YbdZ is a small protein of Escherichia coli involved in making the iron scavenger enterobactin. The site considered here combined helices, a stretch of β-sheet and the C-terminal tail, offering a nanobody both nonpolar side chains and exposed backbone.

Target sequence: MAFSNPFDDPQGAFYILRNAQGQFSLWPQQCVLPAGWDIVCQPQSQASCQQWLEAHWRTLTPTNFTQLQEAQ

Starting nanobody: EVQLVESGGRLVRTGGSLRLSCAASGRTSSIVAVGWFRQAPGKEREVVAAILWSSGRTWHADFVKGRFTISRDNAKNTVYLQMNSLKPEDTAVYYCAAAGFPSSTGILGAYWGQGTQVTVSS

Predicted complex (target, then binder):
Amino acid sequence: MAFSNPFDDPQGAFYILRNAQGQFSLWPQQCVLPAGWDIVCQPQSQASCQQWLEAHWRTLTPTNFTQLQEAQ
Amino acid sequence: EVQLVESGGRLVRTGGSLRLSCAASGRTSSIVAVGWFRQAPGKEREVVAAILWSSGRTWHADFVKGRFTISRDNAKNTVYLQMNSLKPEDTAVYYCAAAGFPSSTGILGAYWGQGTQVTVSS
């Protein structure tokens, strides 16, 4: 039985993680936490994580778009 | 992941109007924000306007305030830039960009469109 990618699970719960470089990650709660990342938000739905990011917009200003790494 | 396709750029006369579209496809649920940017020859790329994906809150650069309006059509996953009262100084390649989380790493990154040329003649 193949399971879907946990990063793509619409019913999944996700941490928001942040590293020393200021990058954010949306991390599935069932995956082992990677070294070098701090939890900034306990697991919640993707929509709730998105709302948290919007409320903390200082790190996601439109000017900072050009500073983000190109998504792969 | 997320793909962005801009459209609507063309030649227009000073004082004219134009609406740019940015169609998002793929993992659009991973998008946090979308912005319009522009780059004129010999100049740095600059932010024009942005919209937060879930809340719909917007902001616009001072140099376009009152002339350009960013908006979103949730049903179509499309972001628009309505440009009115165009000036020759608005001539540039316009890009849309999305901040989102790819499924491969989960690290917030930027997805960029290919750009659409807007030329404003005197």
């Amino acid at each position: 039985m193949a399971f879907s990618n946990p990063f793509d699970d619409p019913q999944g719960a996700f941490y928001i993680l942040r590293n020393a470089q200021g990058q954010f990650s949306l991390w599935p709660q069932q995956c082992v936490l990677p070294a070098g990342w701090d939890i900034v938000c306990q697991p919640q739905s993707q929509a709730s994580c998105q709302q948290w990011l919007e409320a903390h917009w200082r790190t996601l200003t439109p000017t900072n778009f050009t500073q983000l790494q190109e998504a792969q | 992941e997320v793909q962005l396709v801009e459209s609507g750029g063309r030649l227009v006369r000073t004082g004219g109007s134009l609406r740019l579209s940015c169609a998002a496809s793929g993992r659009t649920s991973s998008i946090v924000a979308v912005g319009w940017f522009r780059q004129a020859p010999g100049k740095e790329r600059e932010v024009v306007a942005a919209i937060l994906w879930s809340s719909g809150r917007t902001w616009h650069a001072d140099f376009v305030k009152g002339r350009f309006t960013i908006s979103r059509d949730n049903a179509k996953n499309t972001v628009y830039l309505q440009m009115n009262s165009l000036k020759p100084e608005d001539t540039a390649v316009y890009y849309c960009a999305a901040a989102g989380f790819p499924s491969s790493t989960g690290i917030l990154g930027a997805y960029w469109g290919q750009g659409t040329q807007v030329t404003v003649s005197s």

All structures and outcomes described here were computed predictions, untested by experiment. Numbering is sequential along each chain, without an antibody scheme, and residues belong to the nanobody unless assigned to the target.

At the start, CDR3 formed backbone hydrogen bonds with target strand residues F24 and L26 and target tail residues Q69 and A71. CDR1 reached target D8 and Q50, CDR2 bonded to target E54, and nonpolar side chains surrounded target P62 and F65. Each step modified the template, meaning the best design so far.

The first step, S103W, replaced a CDR3 serine that grazed target N5, F7 and D8. Computed binding was essentially unchanged, and the template was kept. The tryptophan lay against target N5 and D8, but A110 lost its backbone bond to target Q69, so gains and losses may have cancelled.

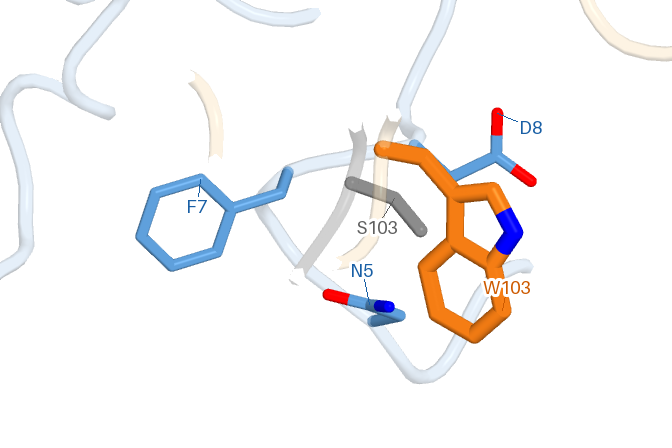
S103W beside target N5, F7 and D8, with the old side chain gray, the new one orange and target residues blue. These views use one predicted model apiece and draw its polar contacts as dashes; the text follows the consensus of the predictions, so the two can differ.

Next, P102G, S104D and A110D were combined in CDR3. P102 had rested on target A71, S104 had no regular partner, and A110 had touched target L68 while bonding to the tail. The result was a large predicted loss, and the mutations were dropped. The nanobody could not be placed reliably. Added flexibility or new negative charge near acidic target residues may have contributed.

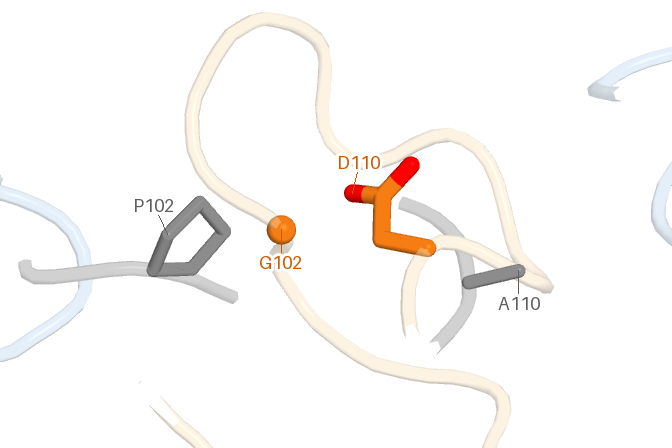
A110D and P102G, with the old binder laid onto the new pose and no target residue close enough to draw.

In CDR2, L52P replaced a leucine lying against target E54. The variant was predicted to bind more weakly and was set aside. No dependable pose emerged, but proline restricts the backbone and lacks an amide hydrogen, so it may have distorted the loop.

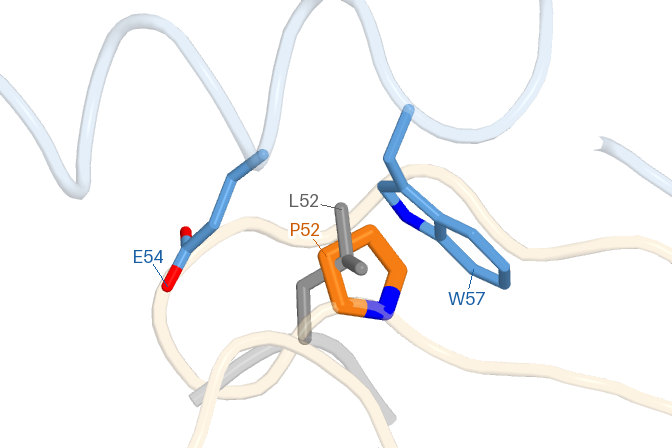
L52P with target E54 and W57.

The fourth step paired R27S with L108M. R27 in CDR1 had formed a salt bridge with target D8, and L108 in CDR3 had both touched and bonded to target F24. Predicted binding stayed about level, leaving the template in place. The salt bridge vanished, while methionine kept the backbone bond and reached target W57 and L68. Either both mutations mattered little or they offset each other.

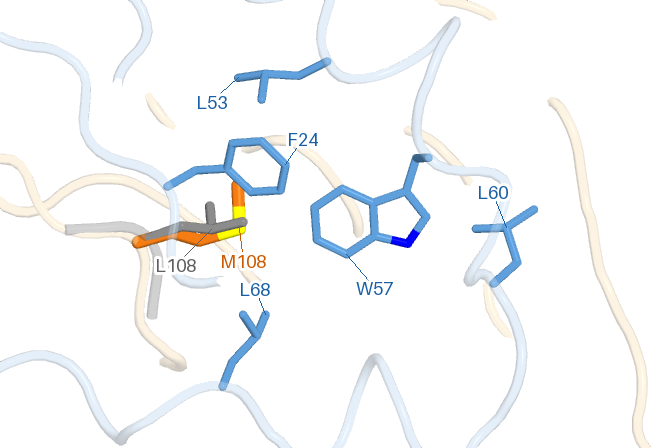
L108M among target F24, L53, W57, L60 and L68.

A110V enlarged the CDR3 alanine that touched target L68 and bonded to target Q69 and A71. A slight predicted gain made this the new template. Valine preserved those contacts, while E1 and W112 gained contact with target Q72 and E70, respectively. Its β-branched side chain favors an extended backbone and may have steadied the pairing with the tail.

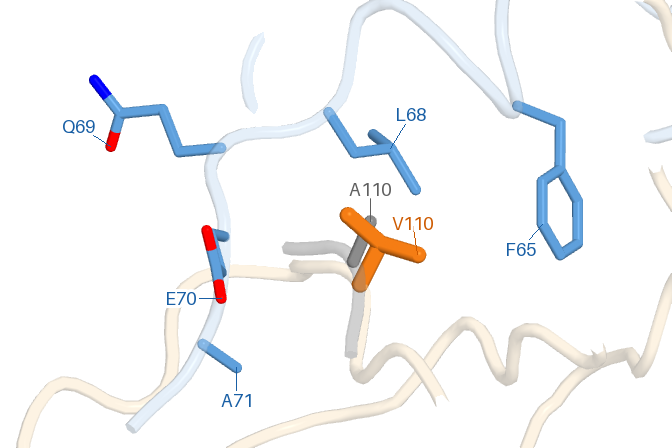
A110V with target F65, L68, Q69, E70 and A71.

S104G and G109V followed in CDR3, where S104 lacked a lasting contact and G109 only brushed the target's tail. Computed binding went down, and the template was retained. Valine met target Q69 and A71, and G104 bonded to target D8, but S29 lost its bond to target Q50 and F101 its contact with target S25. The local gains may have come at the expense of fit elsewhere.

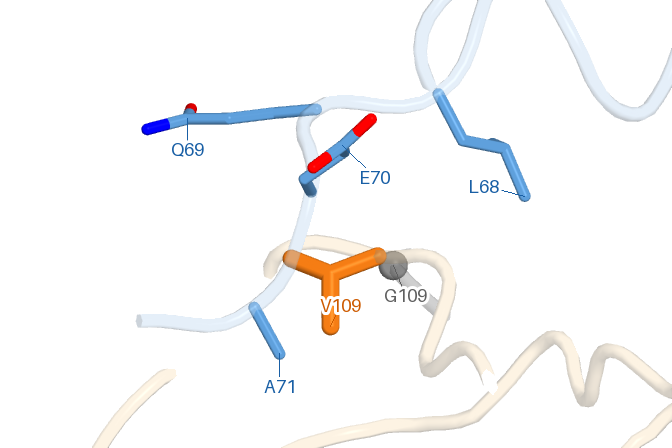
G109V alongside target L68, Q69, E70 and A71.

S54R replaced a CDR2 serine that bonded to target E54 through both backbone and side chain. The variant was predicted to bind about equally well and was not adopted. Arginine kept the backbone bond and lay against the glutamate without forming a salt bridge, apparently an even exchange for the hydroxyl's hydrogen bond.

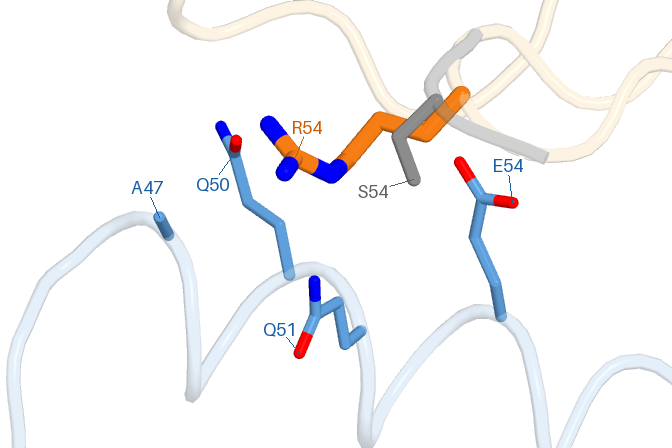
S54R near target A47, Q50, Q51 and E54.

At the end of CDR3, Y111S removed a ring that rested on target A71. There was no clear predicted gain or loss, so tyrosine stayed. Serine scarcely reached that alanine, suggesting that the ring's contact contributed little.

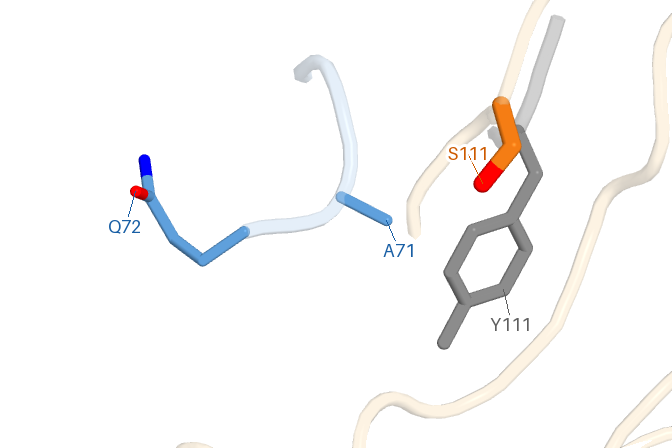
Y111S with target A71 and Q72.

The ninth step, S54K, again replaced the serine bonded to target E54. Computed binding hardly moved, and the template stood. Lysine retained the backbone bond and leaned on target Q50. As with arginine, a positive charge near the glutamate seemed insufficient by itself.

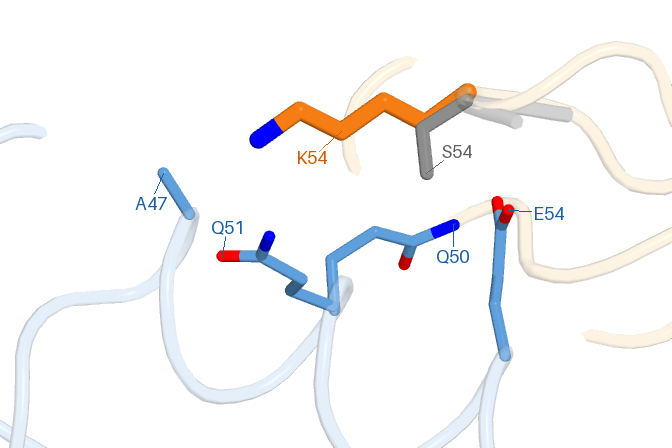
S54K near target A47, Q50, Q51 and E54.

S29F, S54R and P102A then altered all three CDRs. The S29 backbone had bonded to target Q50, S54 had bonded to target E54, and P102 had touched target A71. This design was predicted to bind more tightly and became the template. Phenylalanine kept the backbone bond and covered target D8 and Q46. Arginine stretched along target A47, Q50 and E54, hydrogen bonding to the glutamine, while alanine had no steady partner. Broader coverage of the helix plausibly helped, though S54R alone had been neutral and no single mutation could be credited.

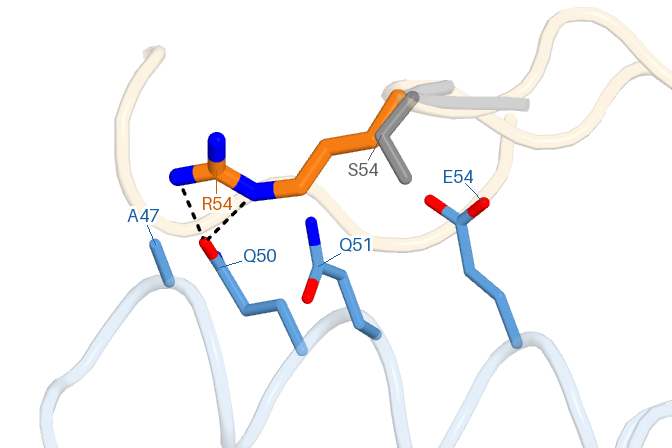
S54R with target A47, Q50, Q51 and E54.

On this template, S104G and G109V were tried again. S104 now skimmed target F7, and G109 skimmed target L68 and Q69. The pair was predicted to bind slightly better and was carried forward. Valine again met target Q69 and A71, G104 made only glancing contacts, and S103 hydrogen bonded to target N5 and D8. This time position 29 kept its bond to target Q50, which may help explain why identical mutations fared differently in a new background.

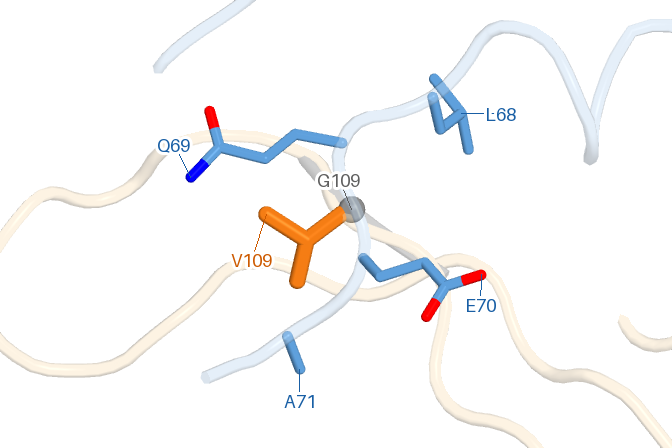
G109V beside target L68, Q69, E70 and A71.

The twelfth step introduced F29D, R54S and G106I. F29 had covered target D8 and Q46, R54 had lain along the helix, and G106 in CDR3 had paired with the backbone of target L26. Computed binding fell sharply, and all three were discarded. Without a reliable pose the cause remained uncertain, but lost packing, repulsion from target D8 and crowding at the strand were all plausible.

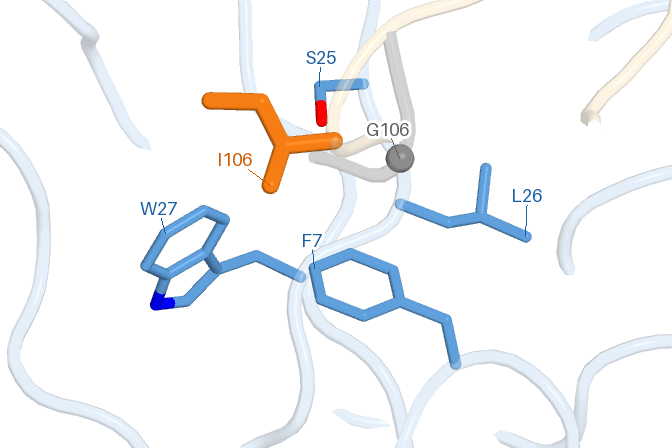
G106I with target F7, S25, L26 and W27.

I107L and V110D changed two nonpolar CDR3 residues, the first touching target W37 and the second target L68 and E70. A predicted loss left the template unchanged. Leucine kept its predecessor's contact and added target Q23. Aspartate gave up the backbone bonds to target Q69 and A71 and bonded to target F65 and T66 instead. Disrupted pairing with the tail seemed the likelier cause, although neither mutation was tested alone.

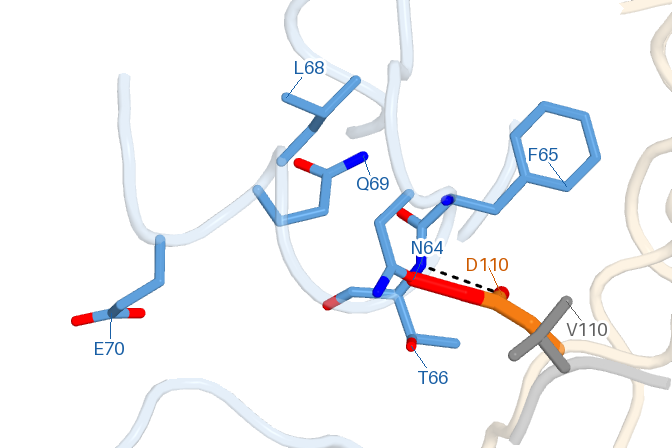
V110D among target N64, F65, T66, L68, Q69 and E70.

R54Q, A98I and G106M came next. R54 had spanned target A47, Q50 and E54, A98 in CDR3 had grazed target F65, and G106 had bonded to target L26. The combination was predicted to bind worse and was not kept. Methionine preserved the backbone bond and reached target F7 and W27, while isoleucine added no packing. Glutamine covered less of the helix, and F29 lost target Q46 and Q50, which may have outweighed the additions.

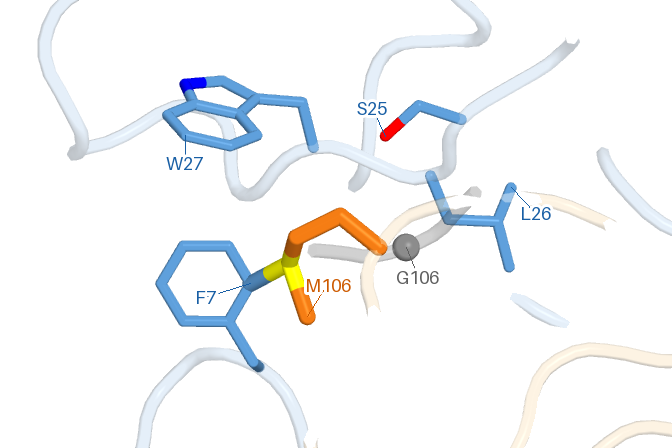
G106M with target F7, S25, L26 and W27.

R27H and G106Y replaced the arginine bridging to target D8 and the glycine paired with target L26. Computed binding declined, so both original residues stayed. Histidine found no stable partner, while tyrosine kept the backbone bond and engaged target S4, N5 and P6. A33 and A99 lost target F65 and W59 lost target P62, suggesting that the nanobody sat less well on this nonpolar patch.

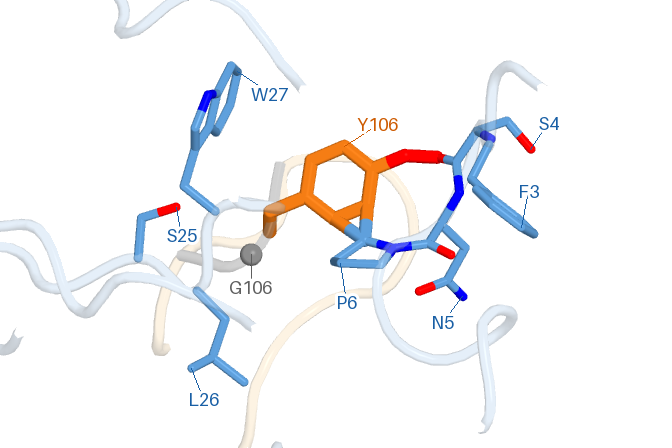
G106Y among target F3, S4, N5, P6, S25, L26 and W27.

F101L exchanged a CDR3 ring that contacted target F24, S25, L26 and L53. The variant was predicted to bind more tightly and took over as the template. Leucine touched target L26 and Q50, and V32 regained an earlier contact with target L53. The smaller nonpolar side chain may have fitted more comfortably between strand and helix.

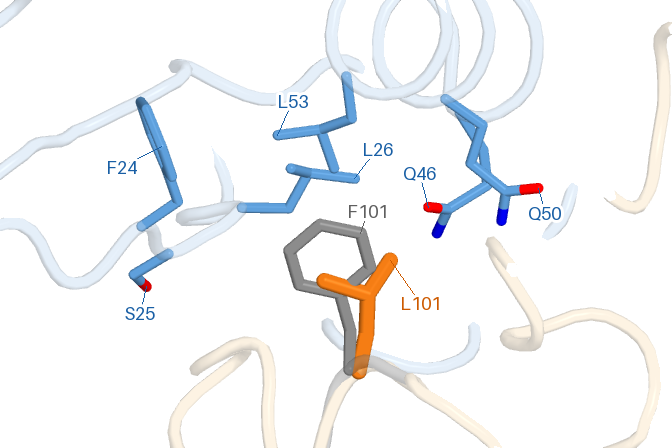
F101L with target F24, S25, L26, Q46, Q50 and L53.

Another step joined I31N and A33V in CDR1 with Y111W. I31 had brushed target Q50, A33 had sat against target W57 and F65, and Y111 had rested on target A71. The design was predicted to bind far more weakly and was rejected. Asparagine made a backbone bond to target Q50, but valine lost target F65, tryptophan had no lasting contact, and the pose shifted, separating R27 and F29 from target D8. Extra bulk at position 33 was one possible cause.

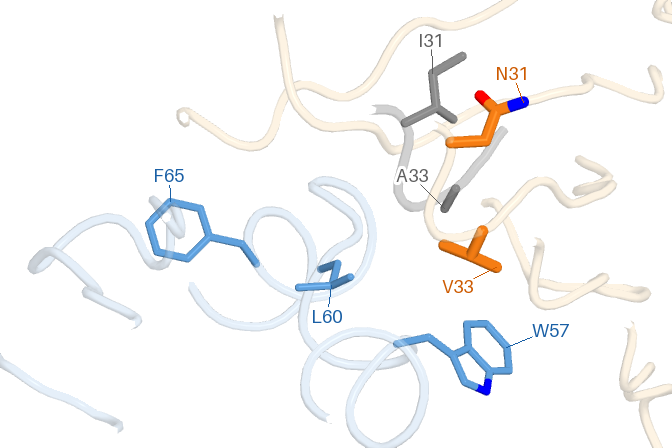
A33V and I31N with target W57, L60 and F65.

The best design overall was the template obtained with F101L, which also carried S29F, S54R, P102A, S104G, G109V and A110V. It was predicted to bind far better than the starting nanobody, with moderate confidence in the modelled interface.

Final sequence: EVQLVESGGRLVRTGGSLRLSCAASGRTFSIVAVGWFRQAPGKEREVVAAILWRSGRTWHADFVKGRFTISRDNAKNTVYLQMNSLKPEDTAVYYCAAAGLASGTGILVVYWGQGTQVTVSS

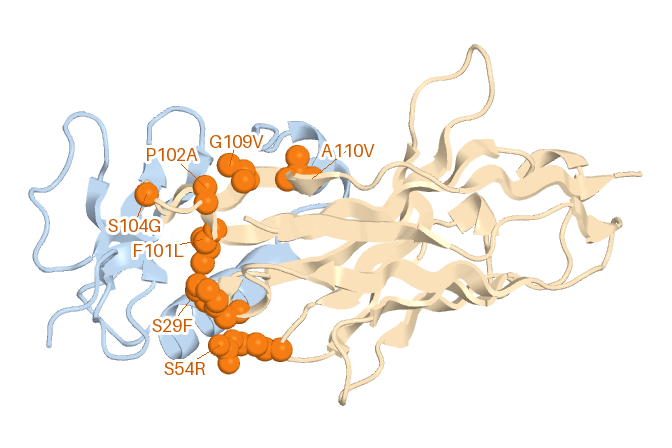
The final complex, with the target pale blue, the binder pale orange and side chains that differ from the start shown as orange spheres.

The predictions favored a binder whose CDR3 backbone paired with the target's strand through positions 106 and 108 and with its tail through position 110. Single mutations supported leucine at 101 and valine at 110. Phenylalanine at 29 and arginine at 54, both against the helix, featured in a gain only in combination, and the benefit of glycine at 104 with valine at 109 depended on background. Alanines at 33, 97 and 99, together with F37, accommodated target F65, while CDR2 supplied hydrogen bonds to target E54.

The predictions disfavored proline at 52 and, less certainly because other mutations accompanied them, aspartate at 29 or 110, valine at 33 and bulky replacements for G106. They tended to favor side chains that fitted the existing pose, whereas new contacts made at the cost of the tail pairing, the helix or the patch around target F65 generally brought no predicted gain.